User: A phenylalanine on a helix stands out at this site on a DNA-binding ferritin-like protein from Spirochaetaceae, a protectant against oxidative damage.

The target sequence is: MDIGLENKETAAVAKALNQYLADLRTLHAKVQNYHWNLIGASFFTLHEKYEEFYDFLAEQIDEVAERVLSLGQRPLASLKDFLATTKVAEAPSTPINGPDSAKSVLADFEYIIKLLRESIEVAEDNSDPGTADMLTASIETYEKNSWMLRAYLAQ

The starting minibinder is: SFEKKYPNTPEGRRAFAALARRVDRLYDLAIGQARAEEGEAAAERLRQEQEESRREFARMERRLFQ

How do they fit together?

Expert: Every structure and binding effect described here is a prediction, and none is measured. The phenylalanine is target Phe44, which meets binder Phe2 in the opening loop, Phe16 in helix 1, and Phe57 and Met60 in helix 2. Target Phe43 lies against binder Leu19, Val23 and Phe57, while the later turns of helix 1 cover target Ile39 and Pro95. Each variant is compared with the parent, the best design so far.

User: What does the binder mutation E51Q do?

Expert: Predicted affinity is about the same, so the parent stays. Binder position 51, in helix 2, has no lasting contact with the target as either an acid or a neutral amide.

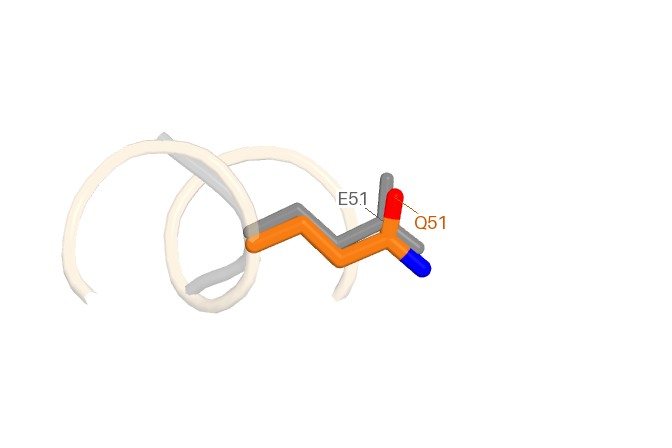
E51Q is shown with the old side chain gray and the new one orange; target residues, blue in close-ups, are too distant to appear. Here and below, any dashes link polar atoms that lie close in one sampled model; the description keeps to bonds found in a majority of the models.

User: What about L26V+Y27N?

Expert: The pair is predicted to weaken binding greatly and is dropped. In the parent's helix 1, Leu26 nestles against target Asn37, Ile39 and Pro95, while Tyr27 rests on target Ile39 and hydrogen-bonds to the Gly40 backbone. Shorter side chains may not reach these loops, but the variant cannot be placed reliably, and neither mutation is isolated.

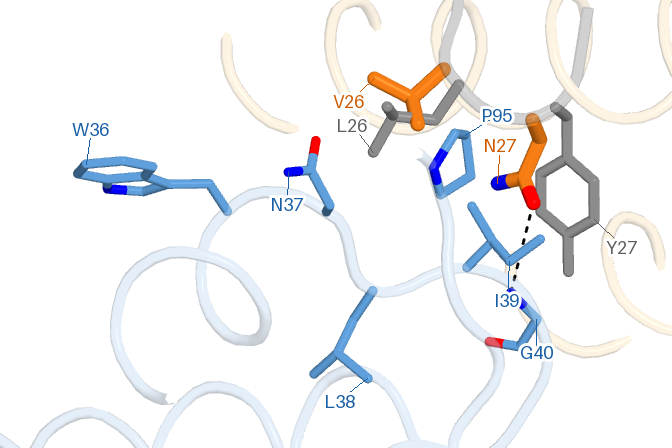
L26V+Y27N is shown with target Trp36 through Gly40 and Pro95.

User: How does Y6F+F57L fare?

Expert: It underperforms badly in silico, leaving the parent in place. Binder Tyr6, in the opening loop, has no steady target partner, whereas Phe57 spans target Phe43 and Phe44. Losing that aromatic packing is a plausible cause, though the variant's position is uncertain and Y6F could also contribute.

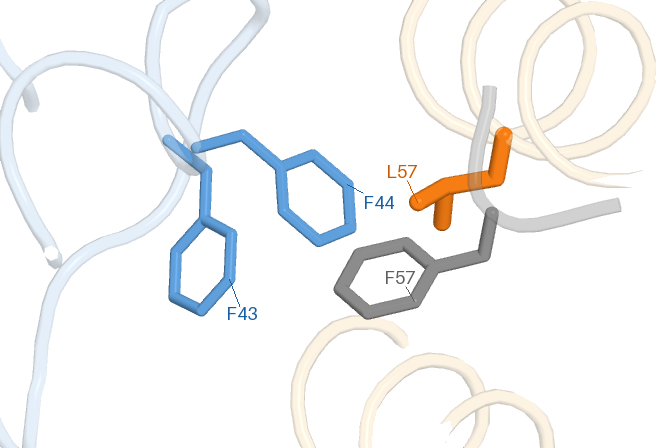
F57L is shown beside target Phe43 and Phe44.

User: And E56Q?

Expert: Predicted affinity is higher, and this variant becomes the parent. Binder Glu56 in helix 2 only grazes target Phe44, but Gln56 lies against the ring and hydrogen-bonds to the backbone of target Ala41. An amide can donate a hydrogen bond and carries no charge, which probably suits this nonpolar neighborhood better.

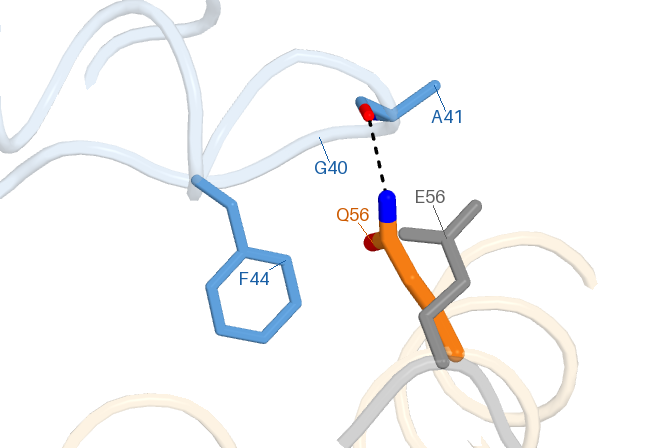
E56Q is shown with target Gly40, Ala41 and Phe44.

User: What happens with Q33R?

Expert: It performs on a par with the parent in silico and is not kept. Binder Gln33 in helix 1 skims target Thr94 and Pro95, and the longer arginine hydrogen-bonds to Thr94. Competition from water may leave such a bond worth little.

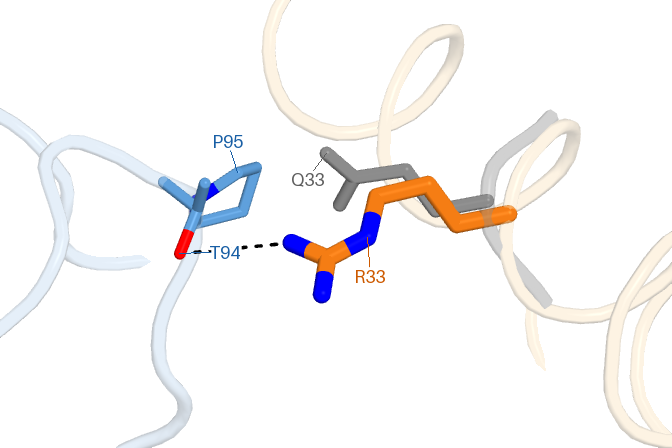
Q33R is shown near target Thr94 and Pro95.

User: What about A15G?

Expert: Predicted binding is essentially unchanged, so alanine stays. Neither residue engages the target from this spot in helix 1. Glycine tends to destabilize helices, but no clear cost appears here.

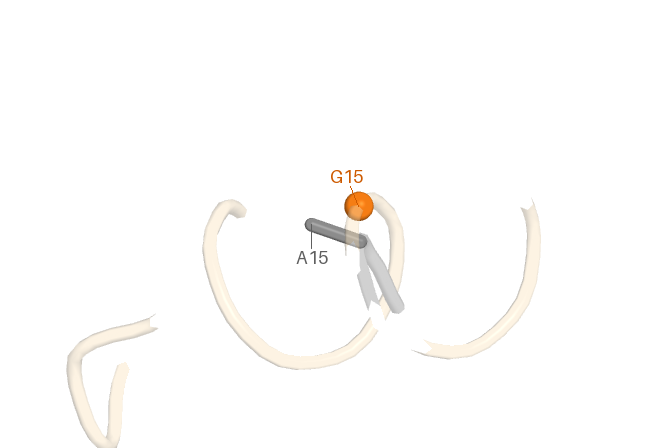
A15G is shown with no target residue near enough to draw.

User: How does Y27Q compare?

Expert: Predicted affinity is far lower, and the parent keeps tyrosine. Binder Gln27 still touches target Ile39 but lacks the hydrogen bond to the Gly40 backbone, and binder Leu29 loses contact with target Pro95. The rigid ring and hydroxyl of tyrosine seem to seat helix 1 in a way a flexible amide cannot. That also fits the L26V+Y27N result.

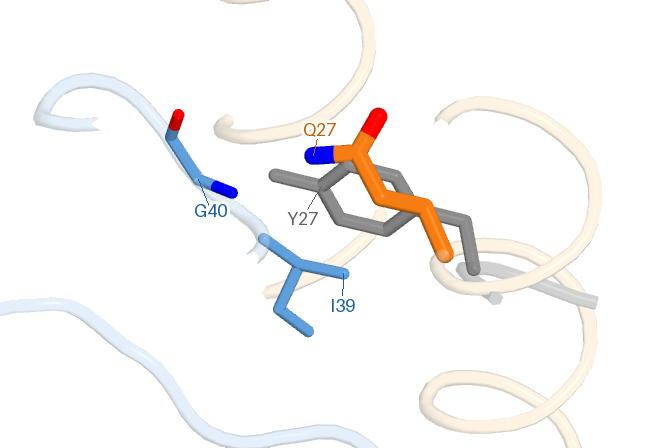
Y27Q is shown with target Ile39 and Gly40.

User: What does F2Y+F16D do?

Expert: This variant underperforms in silico and is set aside. The parent's Phe2 contacts target Phe44, His47 and Glu48, with a backbone hydrogen bond to Glu48, while Tyr2 retains only Phe44. Binder Asp16 gives up the Phe44 contact that Phe16 makes, and binder Gln56 loses its bond to target Ala41. A short acid probably suits this aromatic cluster poorly, but either mutation could be responsible.

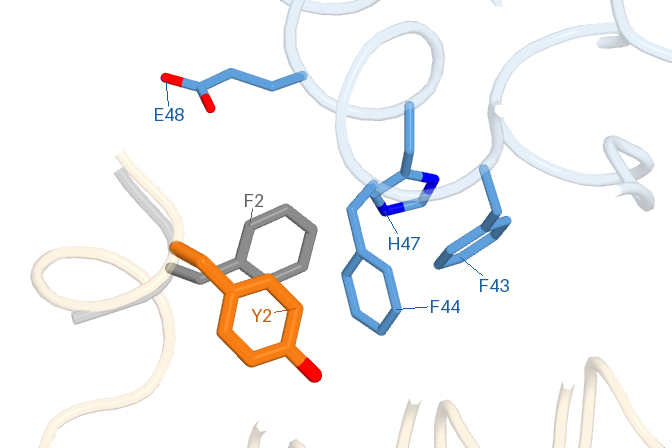
F2Y is shown with target Phe43, Phe44, His47 and Glu48.

User: And R22H+L29I?

Expert: Together they are predicted to strengthen binding, and both carry forward. In helix 1, His22 preserves arginine's hydrogen bond to the target Trp36 backbone, and Ile29 sits on target Pro95 as leucine does. Binder Gln33 gains a hydrogen bond to target Thr94, although a similar bond brings no benefit in Q33R. The helix may settle more favorably, but the contacts do not clearly explain the gain or single out either mutation.

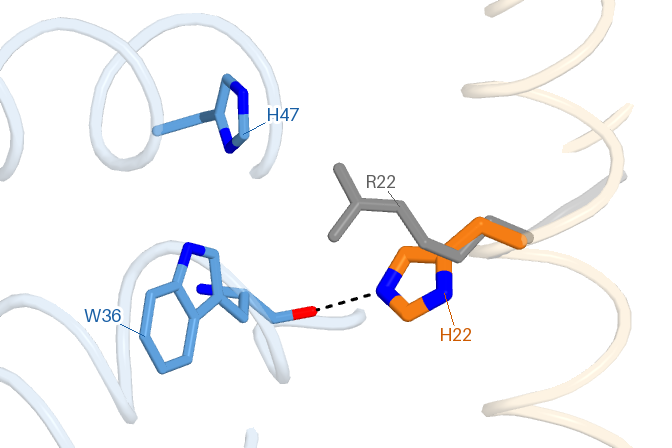
R22H is shown with target Trp36 and His47.

User: What comes of F2L+Q56E+F57Y?

Expert: Predicted affinity is much lower, so the parent stands. Binder Leu2 keeps target Phe44 but loses His47 and Glu48, Glu56 loses target Ala41 and Phe44, and Tyr57 keeps Phe44 without Phe43. Binder Leu19 now meets target Phe44 in place of Phe16, and binder Ser1 loses its backbone bond to target Glu48. Undoing E56Q probably accounts for some of the drop, but the individual shares are unknown.

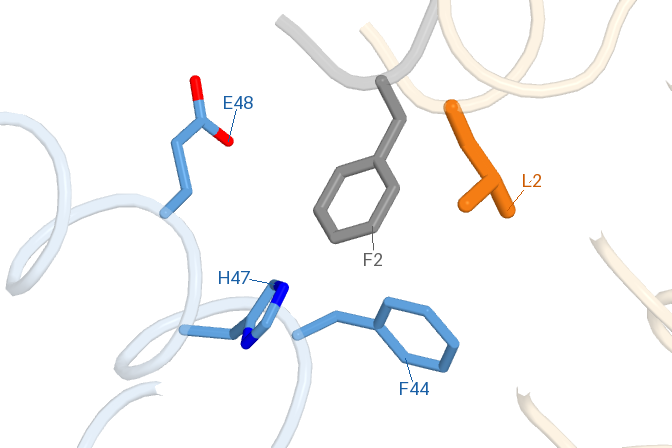
F2L is shown with target Phe44, His47 and Glu48.

User: How about F2W+A41P+E51Q?

Expert: It outperforms the parent in silico, and all three mutations are kept. Binder Trp2 lies against target Phe44 and His47, giving up the Glu48 contact but adding a hydrogen bond to the Phe44 backbone. Unlike phenylalanine, tryptophan has a ring NH to donate. Binder positions 41 and 51, in helix 2, have no persistent target contact before or after, and E51Q alone is neutral in the starting design. F2W is thus the likeliest contributor, though proline could act by reshaping the helix.

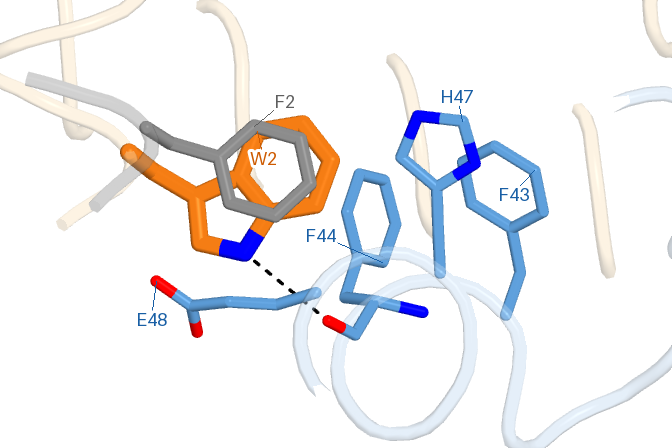
F2W is shown with target Phe43, Phe44, His47 and Glu48.

User: What is the result for S1K+W2S+F57Y?

Expert: The combination is predicted to weaken binding sharply and is discarded. No dependable bound arrangement emerges, so only the parent's contacts offer clues. Binder Ser1 just brushes target Glu48, but W2S removes the ring lying on target Phe44 and His47, and F57Y adds a hydroxyl near the target's paired phenylalanines. Either could disturb that cluster.

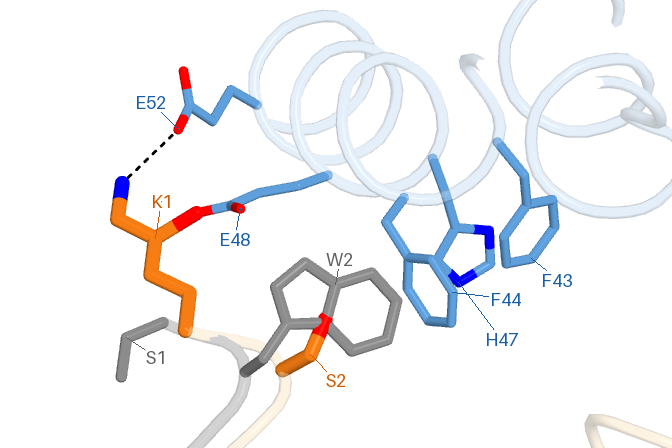
S1K+W2S is shown with target Phe43, Phe44, His47, Glu48 and Glu52.

User: And V23K+F57V+M60A?

Expert: In silico it underperforms by a wide margin, and the parent remains. Binder Val23, Phe57 and Met60 together cover target Phe43 and Phe44 in the parent. The variant brings a charge to that oily patch and shrinks the side chains around it, which plausibly undoes the packing, though its placement is too uncertain to confirm this.

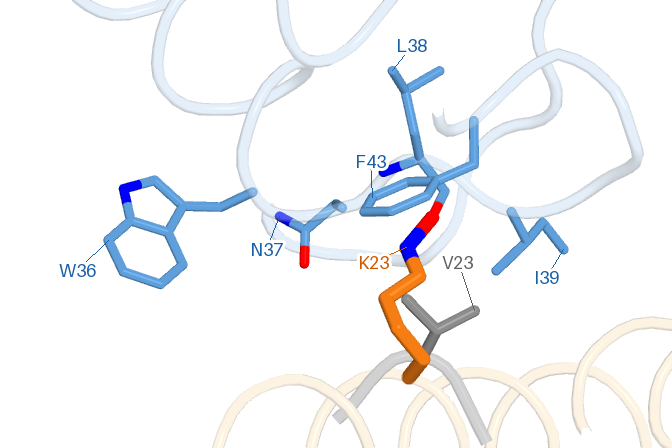
V23K is shown with target Trp36 through Ile39 and Phe43.

User: What does S1N do?

Expert: Predicted affinity hardly moves, so serine stays. Binder Asn1 turns a glancing contact with target Glu48 into a hydrogen bond. That bond uses the binder's backbone at the chain's tip, which may be why the side chain matters little.

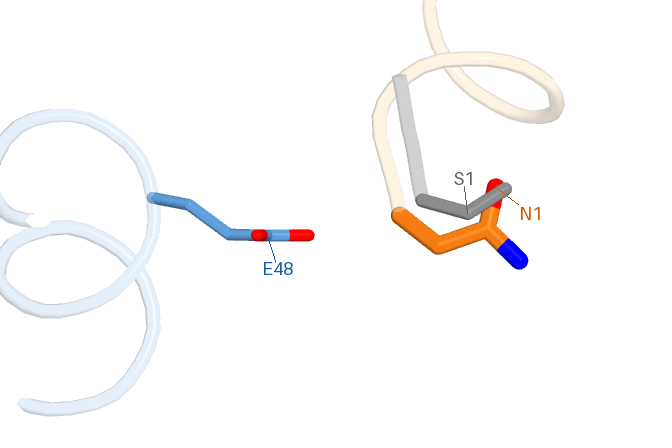
S1N is shown beside target Glu48.

User: How does W2Q+K5Y+M60F fare?

Expert: Its predicted affinity is far lower, and it is not adopted. Binder Gln2 still touches target Phe44 but loses the backbone bond and the His47 contact. In the same loop, Tyr5 trades lysine's salt bridge with target Glu51 for a hydrogen bond and packing. Binder Phe60 meets target Phe44 as methionine does, and binder Gln56 gains contact with that ring. These contacts apparently cannot make up for the lost indole and charge pair, though no mutation is isolated.

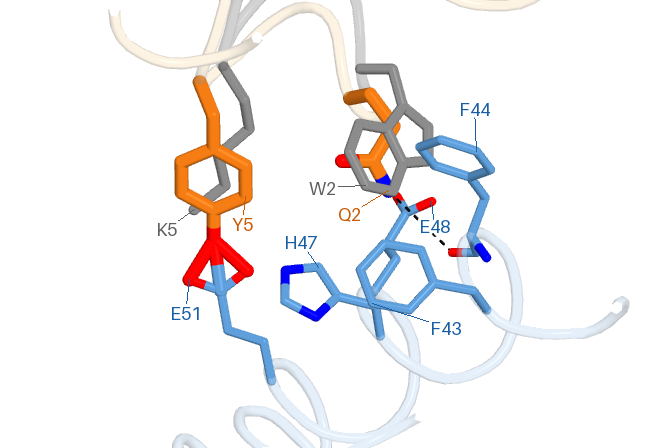
W2Q+K5Y is shown with target Phe43, Phe44, His47, Glu48 and Glu51.

User: What about S1D+Y27R+A30Q?

Expert: These mutations are predicted to weaken binding greatly, so none is retained. Binder Asp1 makes a backbone hydrogen bond to target Glu48 but puts like charges close together. Binder Arg27 keeps target Ile39 while losing the Gly40 bond, and Gln30 touches Ile39 instead of alanine's partner, target Pro95. Given Y27Q, losing tyrosine is a likely cause, with repulsion and extra bulk possibly adding to it.

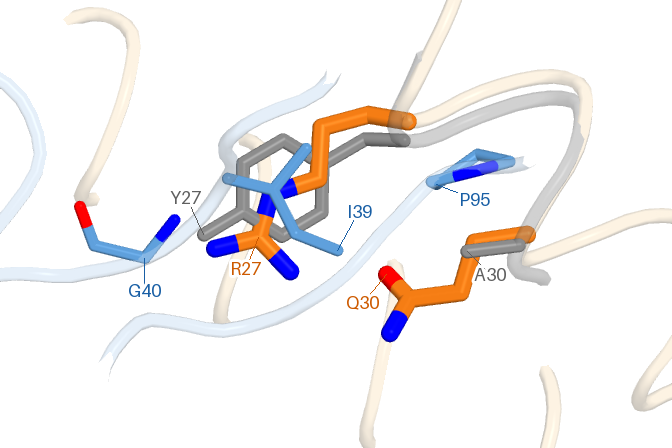
Y27R+A30Q is shown with target Ile39, Gly40 and Pro95.

User: Which design is best overall?

Expert: The one carrying F2W+R22H+L29I+A41P+E51Q+E56Q. Its predicted affinity is far higher than the starting design's, and its interface is modelled with confidence.

Its sequence is: SWEKKYPNTPEGRRAFAALARHVDRLYDIAIGQARAEEGEPAAERLRQEQQESRRQFARMERRLFQ

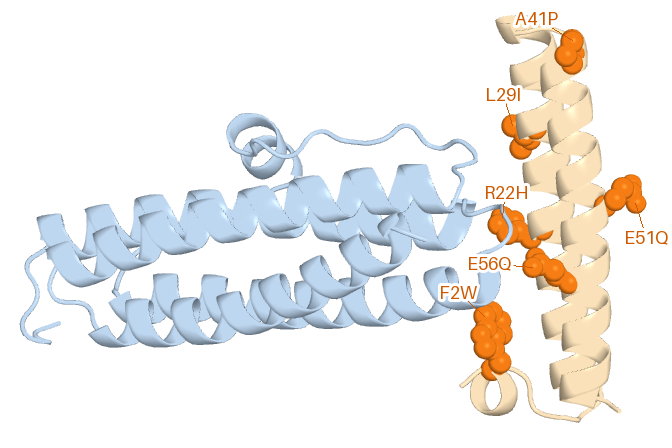
The final complex is shown with the target pale blue, the binder pale orange and the side chains that differ from the start as orange spheres.

User: What does this target want from a binder?

Expert: The predictions favor a nonpolar cover over target Phe43 and Phe44, supplied by binder Phe16, Leu19, Val23, Phe57 and Met60. Around it, they favor side chains that hydrogen-bond to the target's backbone: tryptophan at position 2, tyrosine at 27 and neutral glutamine at 56. Single mutations support Tyr27 and Gln56, while the evidence for Trp2 and Phe57 comes from combinations.

The best design also lays nonpolar Leu26, Ile29 and Ala30 over target Pro95, bonds His22 to the target Trp36 backbone, and pairs Lys5 with target Glu51. The predictions argue against replacing binder Tyr27 and, less directly, against losing the ring at 2, shrinking or adding a hydroxyl to Phe57, or bringing charge near the target's paired phenylalanines. Extra hydrogen bonds from binder positions 1 and 33 offer little predicted benefit by themselves.